Computed redesign of a minibinder against a plant disease resistance protein

The target was disease resistance RPP13-like protein 3 from Sesamum, in a stretch that may be a single domain of it. Proteins of this family help plants recognize pathogens and switch on immunity. Every structure and every outcome reported here was computed rather than measured, and the binding effects, however plausible, remain predictions.

Target sequence: MGGIGKSTLPREVYNHVDVAARFECRAWAAVSREFNPKEIIKSLMLQLLDREEKREMLEIMEKSDLQNVKNMLHQQLQGKRYFIVLDDVWQEEAWESLTGAFPDEEAYIEM

The starting binder was a minibinder of 73 residues, with a first helix, a pair of strands and a second helix.

Starting design: MSILEVFRLALKRILEGNIGNVVIYLTDDGLLLKAKGKILYIRATDDSSPEEKEQIRKEIKEFFEELEEEEEQ

The predicted pose of the binder on its target:
């Protein structure tokens, strides 16, 4: 039960040549009902970071609170074209808790 | 229209246009898409009527047309 998108959609996104040509940063994370925003952000960062950056950044993120890891993701995406998918979202807290992590989603400016 | 079908329609529009950065949330009953500070939510079901499918296609088309018109300005 559940998990219906985990095997098909990620492969289409990651391997789609046109997505790779259009977006510098591509990431996919499954949220599921065990929602943990810090873990979601860490998963996204792992997909965005170069291999050599990962160890150092994981150590830093492990010691950081949620706001700090949101700022790290924001900085990683700033000035880049990105395409991000969050799969298996069960509750609206998932996208509300990530407010501020994505540069172009400044809702208070648009309202 | 299934969530996969909705996602593929949205992806086609994203790749055809120049709408900037995209964040998509896939839920158990739909798709929420954020781009250029705007939000589109499409409810998807496996047994949509032809009328519901046509409405979904129209909502997606209109959303991306609106984003593209802002680019032309």
């Amino acid at each position: 039960m559940g998990g219906i998108g985990k095997s098909t959609l990620p492969r289409e996104v990651y391997n789609h040549v046109d997505v790779a040509a259009r977006f510098e940063c591509r990431a996919w994370a499954a949220v599921s009902r065990e929602f943990n925003p810090k873990e979601i952000i860490k998963s996204l960062m792992l997909q965005l970071l170069d291999r050599e950056e990962k160890r150092e950044m994981l150590e830093i993120m492990e010691k950081s609170d949620l706001q700090n890891v949101k700022n790290m993701l924001h900085q990683q995406l700033q000035g880049k074209r990105y395409f991000i998918v969050l799969d298996d979202v069960w509750q609206e807290e998932a996208w509300e808790s990530l407010t501020g992590a994505f540069p172009d989603e400044e809702a208070y400016i648009e309202m | 229209m299934s969530i996969l079908e909705v996602f593929r329609l949205a992806l086609k529009r994203i790749l055809e246009g120049n709408i900037g950065n995209v964040v998509i949330y896939l839920t158990d009953d739909g798709l929420l898409l954020k781009a250029k500070g705007k939000i589109l939510y499409i409810r998807a079901t496996d047994d949509s009527s032809p009328e519901e499918k046509e409405q979904i296609r129209k909502e997606i088309k209109e959303f991306f047309e609106e984003l593209e018109e802002e680019e032309e300005q």

The site on the target was centered on the strand from Y82 to D87, whose F83, V85 and L86 offered greasy surface. Beside it lay L9, V19, F23, V89, W95 and F102, also greasy. Charge sat around this core: basic R22 and R81, and acidic D18, D87, D104 and E105. In the starting model, the binder's first strand (N21 to L26) paired with the target strand, while its first helix placed L4, F7, L11, I14 and L15 over L9, V19, F23, F83 and V85. The binder's K34, on its second strand, formed a salt bridge with the target's E105.

The first round combined two substitutions, Y to E at position 25 and K to L at position 34. The variant was a far poorer predicted binder, and the starting design remained the working design. Y25, on the first strand, had packed against the target's L86, V89 and W95. E25 still touched all three and its side chain gained an H-bond to the backbone of W95, while L34 gave up the salt bridge with E105 to pack on W95. A likely reason is that a negative charge was poorly suited to such a greasy patch.

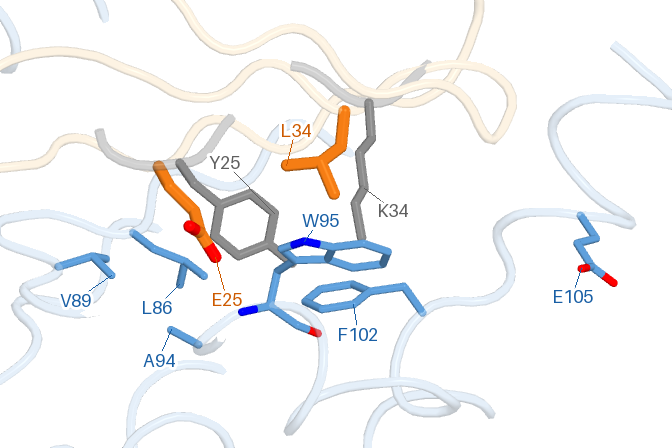
Y25E and K34L beside the target's L86, V89, W95 and E105, with the old side chains in gray, the new ones in orange and the target's residues in blue. Dashes in these pictures mark polar contacts in a single prediction; the text follows the consensus of the predictions, so the two can differ.

The next round changed the first helix, with L to E at position 4 and R to L at position 8. Predicted binding was about the same, so neither substitution was kept. L4 had packed on the target's L9, and E4 rested on P10 instead. R8 had made a salt bridge with the target's E12, and L8 packed on V13. These exchanges at the rim of the site perhaps roughly balanced.

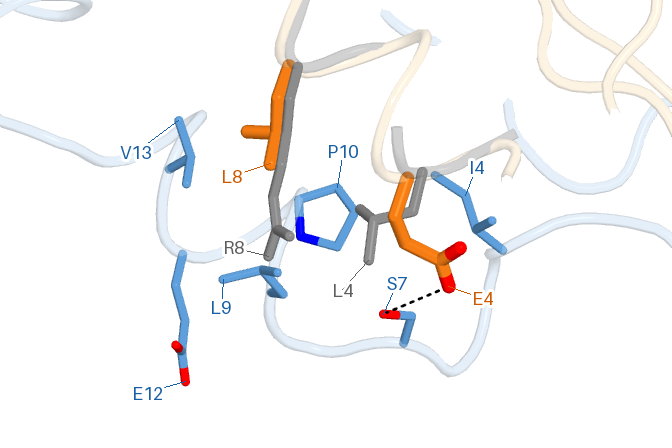
L4E and R8L near the target's L9, P10, E12 and V13.

Three conservative substitutions followed: I to V at position 14, L to I at position 15 and I to V at position 56. The predicted binding hardly moved, and the working design stayed as it was. On the first helix, V14 packed on the target's F23 and F83 as I14 had, and I15 kept both its packing on D18 and V19 and its backbone H-bond to R22. Position 56, on the second helix, had no steady contact with the target before or after. Similar greasy side chains probably filled the same space.

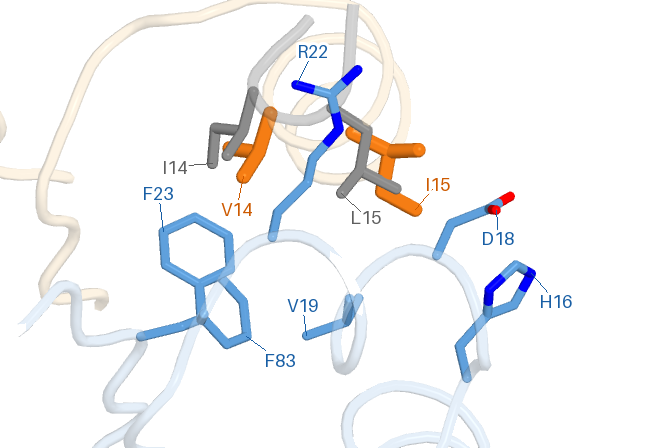
I14V and L15I against the target's D18, V19, R22, F23 and F83.

Another round joined L to A at position 11, V to T at position 22 and Y to N at position 25. The result was a far poorer predicted binder, and the working design was unchanged. L11 on the first helix and V22 on the first strand had both packed on the target's F83; A11 came only loosely near V13, and T22 kept just its backbone pairing with Y82 and I84. N25 held L86 and W95 but lost V89. The lost greasy cover, over F83 above all, is a plausible cause, though the three changes cannot be separated.

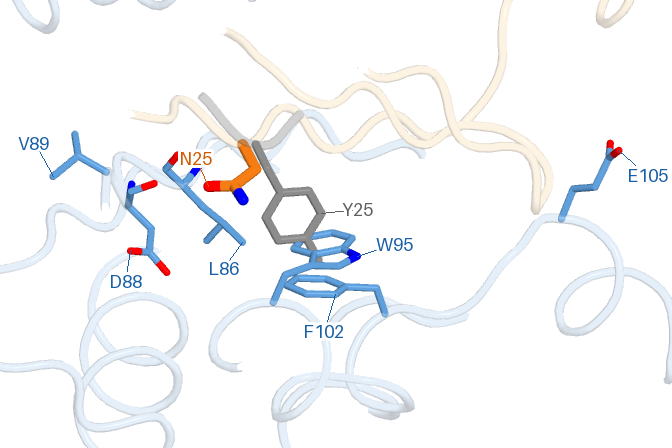
Y25N near the target's L86, V89 and W95.

L to M at position 15, I to K at position 24 and L to W at position 32 were tried together. This too was a far poorer predicted binder, and it was set aside. The model did not settle on a reliable placement, so no new contacts can be described. Previously, I24 in the middle of the first strand had packed on the target's F83 and paired through its backbone with I84 and L86, and L32 on the second strand had packed on W95. A charged lysine facing F83 may have been the main difficulty, but the round does not isolate it.

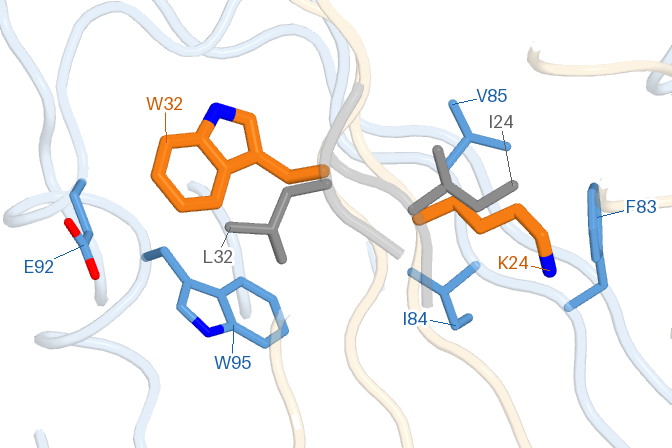
I24K and L32W near the target's F83, I84 and W95.

The following round brought N to M at position 21, K to M at position 34 and G to Y at position 37. It was neither a better nor a poorer predicted binder to any clear degree, and the working design was retained. N21, at the start of the first strand, lost its H-bonds to D104 and to the backbone of Y82, though M21 still packed on both residues. M34 lost the salt bridge with E105, and Y37, in a loop, made no steady contact. A new backbone pairing between the binder's G20 and the target's Y82 may have offset some of this.

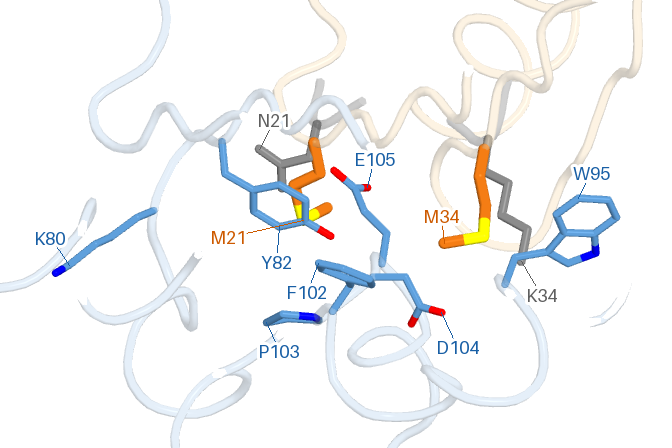
N21M and K34M near the target's Y82, D104 and E105.

Y to L at position 25 was then combined with F to Y at position 63 and L to V at position 67. The variant was a better predicted binder, and all three substitutions passed into the working design. L25 packed on the target's L86, V89 and W95, just as Y25 had. K34 now packed on W95, while N21 lost its contact with R81 and its H-bond with D104. Positions 63 and 67 lie on the second helix, without steady target contact. The contacts therefore do not show which substitution helped.

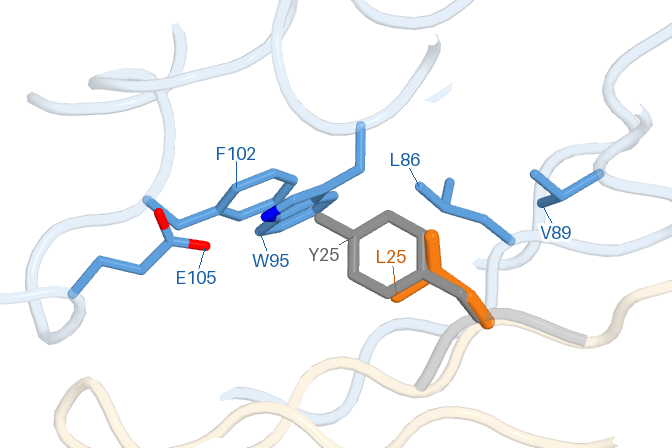
Y25L against the target's L86, V89 and W95.

Next came L to F at positions 4 and 11, with L to I at position 15. The combination was a poorer predicted binder and was not carried forward. F4 added the target's P10 to its contact with L9, and F11 added V13 and V19 to F83. I15 kept its former contacts. Elsewhere, however, F7 lost V85 and the backbone of I14 lost its H-bond to R22. The larger rings may have crowded the helix, so that new contacts came at the expense of old ones.

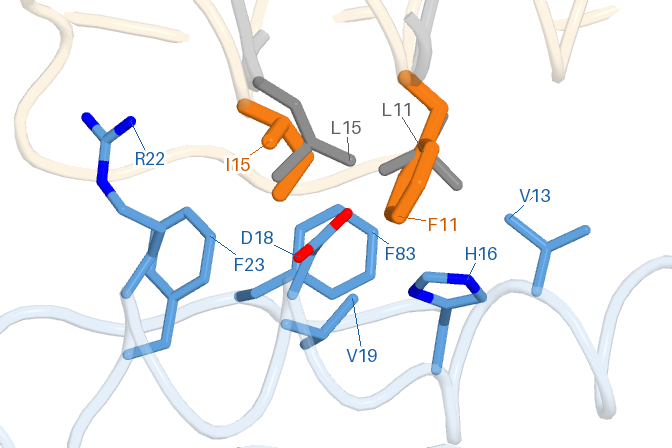
L11F and L15I near the target's V13, V19, R22 and F83.

In another round the substitutions were L to K at position 25, K to H at position 34 and K to Y at position 36. The outcome was a poorer predicted binder, leaving the working design in place. K25 kept the target's L86 and W95 but lost V89. H34 gave up W95 and came only loosely near E105, whereas Y36, in the loop after the second strand, packed on D104. A charged side chain at position 25 again seemed a weak match for greasy surroundings.

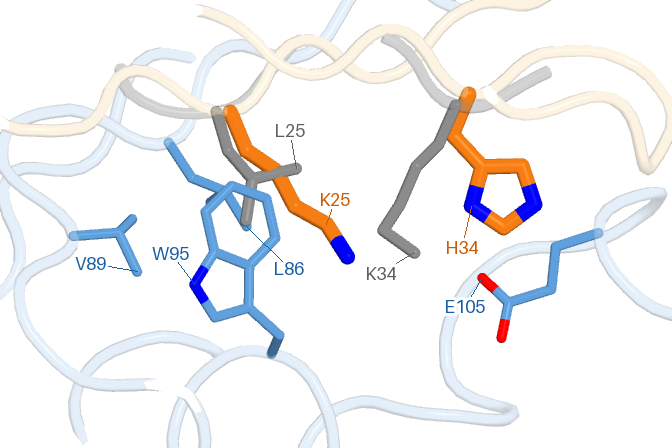
L25K and K34H near the target's L86, V89, W95 and E105.

F to P at position 7, I to Y at position 19 and L to S at position 25 made up the next round. Together they gave a poorer predicted binder, and none was adopted. P7, on the first helix, touched the target's L9 but no longer V13 or V85. S25 made a side-chain H-bond to the backbone of V89 and stayed against V89 and W95, but lost L86. The whole binder shifted, and L26 lost V85 and D87. Proline's poor fit within helices and serine's small, polar side chain are both possible causes, and the round cannot choose between them.

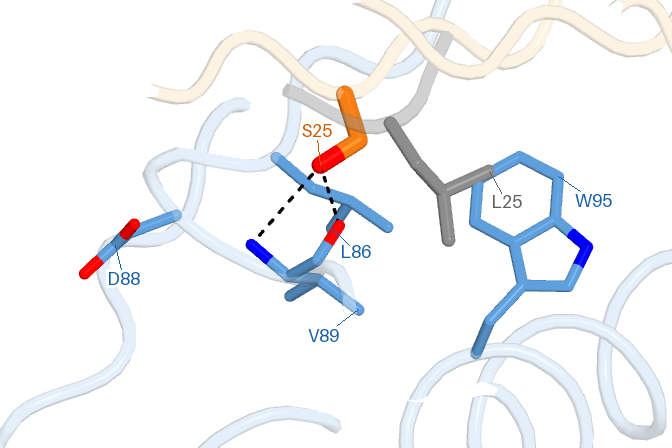
L25S near the target's L86, V89 and W95.

Two neighbors on the first strand were then altered, I to G at position 24 and L to Q at position 26. The pair was a far poorer predicted binder, so the working design stood. I24 had packed on the target's F83, and L26 on W28, V85 and D87, with both residues also pairing through their backbones. The variant had no dependable placement to compare. Removing one greasy side chain and making the other polar probably weakened the center of the interface.

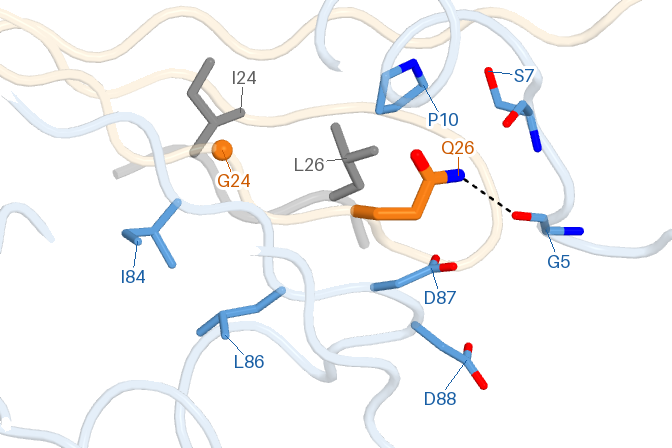
I24G and L26Q near the target's I84, L86, D87 and D88.

I to F at position 19 and G to H at position 37 were paired in the next round. This was a poorer predicted binder, and both were dropped. The two loop residues had been only loosely near the target, I19 by F23 and G37 by D104 and E105, and their replacements made no steady contact. The binder's V22 gained F23 and T27 gained V89, while F7 lost V85. These mixed changes do not clearly explain the result.

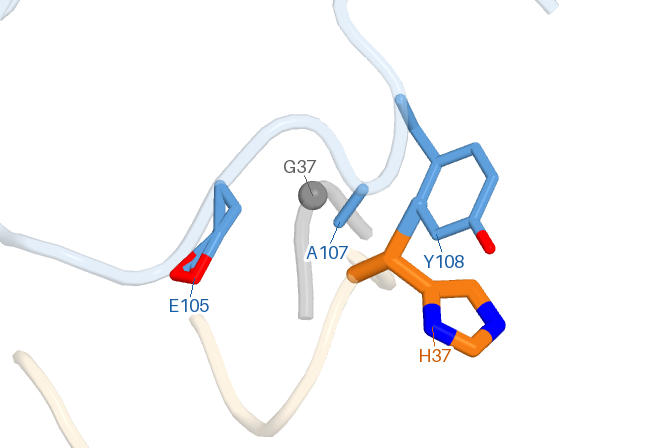
G37H near the target's E105, A107 and Y108.

A further round combined G to D at position 17, V to G at position 22 and L to P at position 26. It was a far poorer predicted binder, and the working design did not change. G17, in the loop after the first helix, had formed a backbone H-bond to the target's R22. V22 and L26 had joined greasy packing to backbone pairing on the first strand. No trustworthy placement emerged for the variant. Proline suits strand pairing poorly, which offers one likely reason, although the other two changes may have contributed.

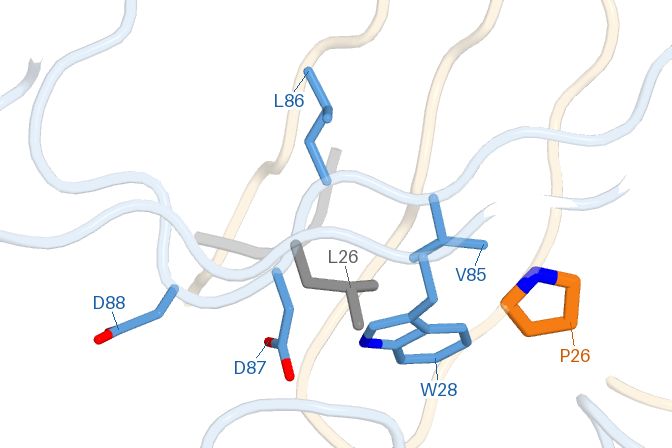
L26P, laid onto the earlier design's pose, near the target's W28, V85, L86 and D87.

L to I at position 15 returned, this time with K to I at position 36. The variant was a far poorer predicted binder and was rejected. L15 had packed on the target's D18 and V19, and K36 had sat loosely near D104, but the new model gave no reliable placement. I15 had kept its contacts in earlier company, which points some suspicion at position 36. A greasy side chain near charged D104 may be unfavorable, but the contacts do not settle the matter.

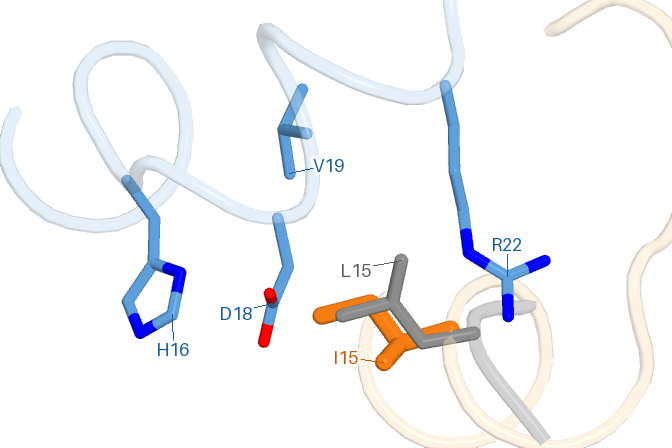
L15I near the target's D18, V19 and R22.

The next set was L to Y at position 25, K to E at position 36 and V to L at position 67. Predicted binding was essentially level with the working design, which was kept. Y25 packed on the target's L86, V89 and W95, as L25 did, and E36 stayed loosely near D104. Position 67 still made no steady target contact. K34 lost W95 while L32 gained it. Tyrosine and leucine both seem able to cover this greasy patch.

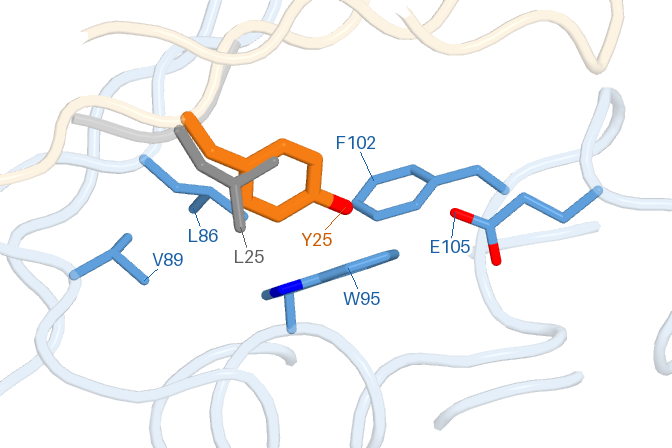
L25Y against the target's L86, V89 and W95.

L to F at position 15, L to R at position 26 and L to A at position 32 were tested together. The result was a far poorer predicted binder, and the working design persisted. F15 kept the contacts of L15, and position 32 had no steady target contact before or after. R26 preserved the backbone pairing and added a salt bridge with the target's D87, but it lost the packing on W28 and V85. The likeliest reason is that a charged side chain replaced a greasy one there, and the salt bridge did not make up for it.

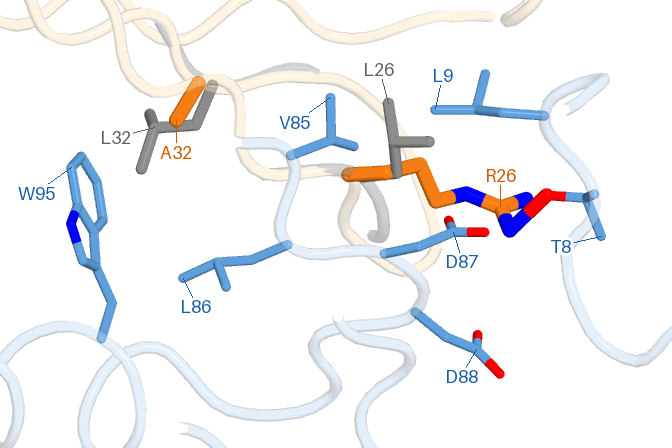
L26R and L32A near the target's L9, V85, D87 and W95.

In the following round, L to Y at position 15 accompanied L to I at position 25. This was a poorer predicted binder, and neither change was retained. I25 kept the target's L86, V89 and W95. Y15 kept D18 and the backbone H-bond to R22 but lost V19, and F7 lost V85. The larger, partly polar tyrosine may have fitted less well on the helix, although the round does not isolate it.

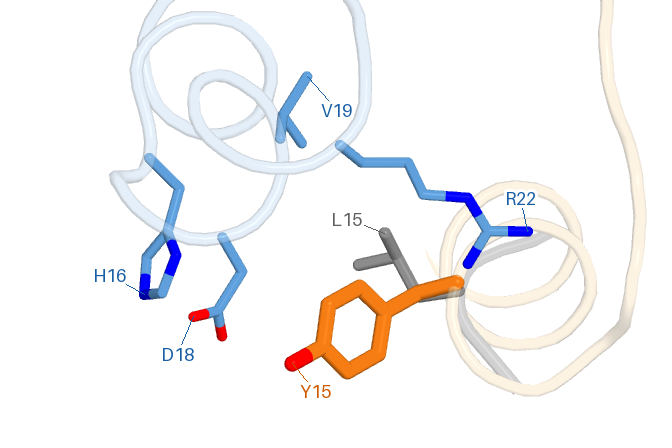
L15Y near the target's D18, V19 and R22.

G to E at position 20 and N to K at position 21 came next, where the loop meets the first strand. The pair was a better predicted binder, and both substitutions joined the working design. E20 packed on the target's R81 and kept the backbone pairing with Y82, while K21 packed on Y82 as N21 had. K34 regained a salt bridge with E105, and the backbone of G37 paired with D104. Opposite charges at E20 and R81 are a reasonable explanation, but the two changes were not tested apart.

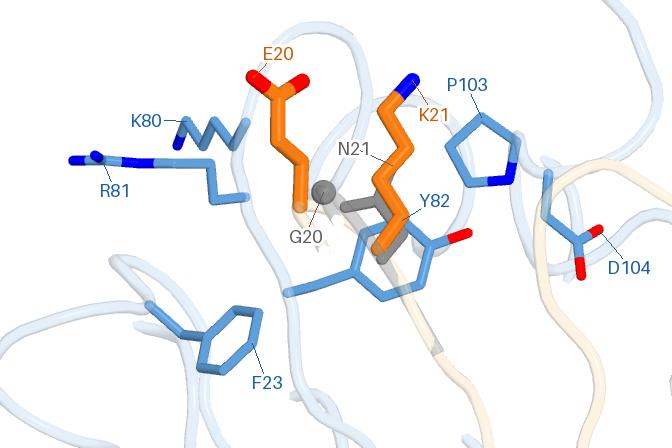
G20E and N21K near the target's R81, Y82 and D104.

Another round held L to S at position 15, R to K at position 57 and E to A at position 70. Predicted binding stayed about the same, and the working design was not replaced. S15 lost its packing on the target's D18 and V19 but kept the backbone H-bond to R22. Positions 57 and 70, on the second helix, made no steady target contact in either form. The side chain at position 15 may therefore matter less than its contacts suggested.

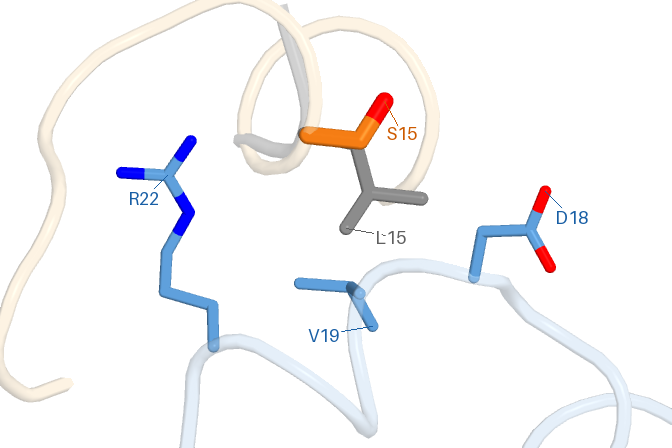
L15S near the target's D18, V19 and R22.

The best design overall was thus the one formed when E20 and K21 joined L25, Y63 and V67. It was a better predicted binder than the starting design, and its modelled interface was confident.

Final design: MSILEVFRLALKRILEGNIEKVVILLTDDGLLLKAKGKILYIRATDDSSPEEKEQIRKEIKEYFEEVEEEEEQ

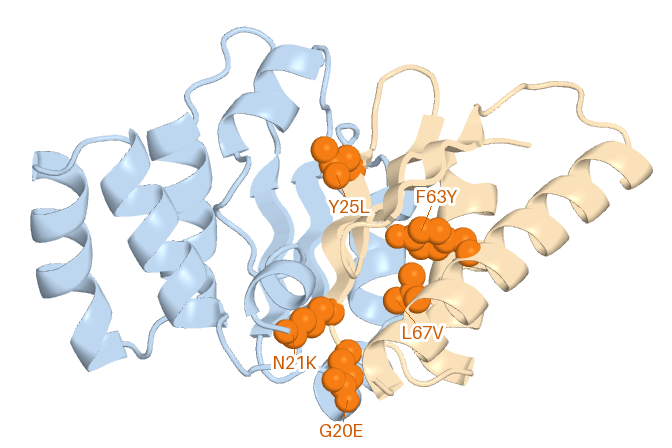
The whole final complex, with the target in pale blue, the binder in pale orange and the side chains that differ from the start as orange spheres.

Taken together, the predictions favor a binder whose first strand pairs with the target's Y82 to V89 and presents greasy side chains at positions 22, 24 and 26, toward F83 and V85. Polar, charged, glycine or proline replacements there appeared only in far poorer variants, though always alongside other changes. Position 25 wants a large greasy or aromatic residue against L86, V89 and W95. Leucine and tyrosine both served, whereas E, N, K and S all came in poorer combinations. On the first helix, F7 and L11 supply greasy cover for F83 and V85, and their replacements did not help in the mixtures tried. Position 15 is more forgiving, since isoleucine and serine were each tolerated in one combination, but its larger aromatic replacements fared poorly in mixed company. At the edge, the predictions favor E20 beside R81, K21 on Y82 and K34 near E105, although methionine at positions 21 and 34 was tolerated together. What they advise against most consistently is placing polar or charged side chains in the greasy center, even where a new H-bond or salt bridge seems to compensate.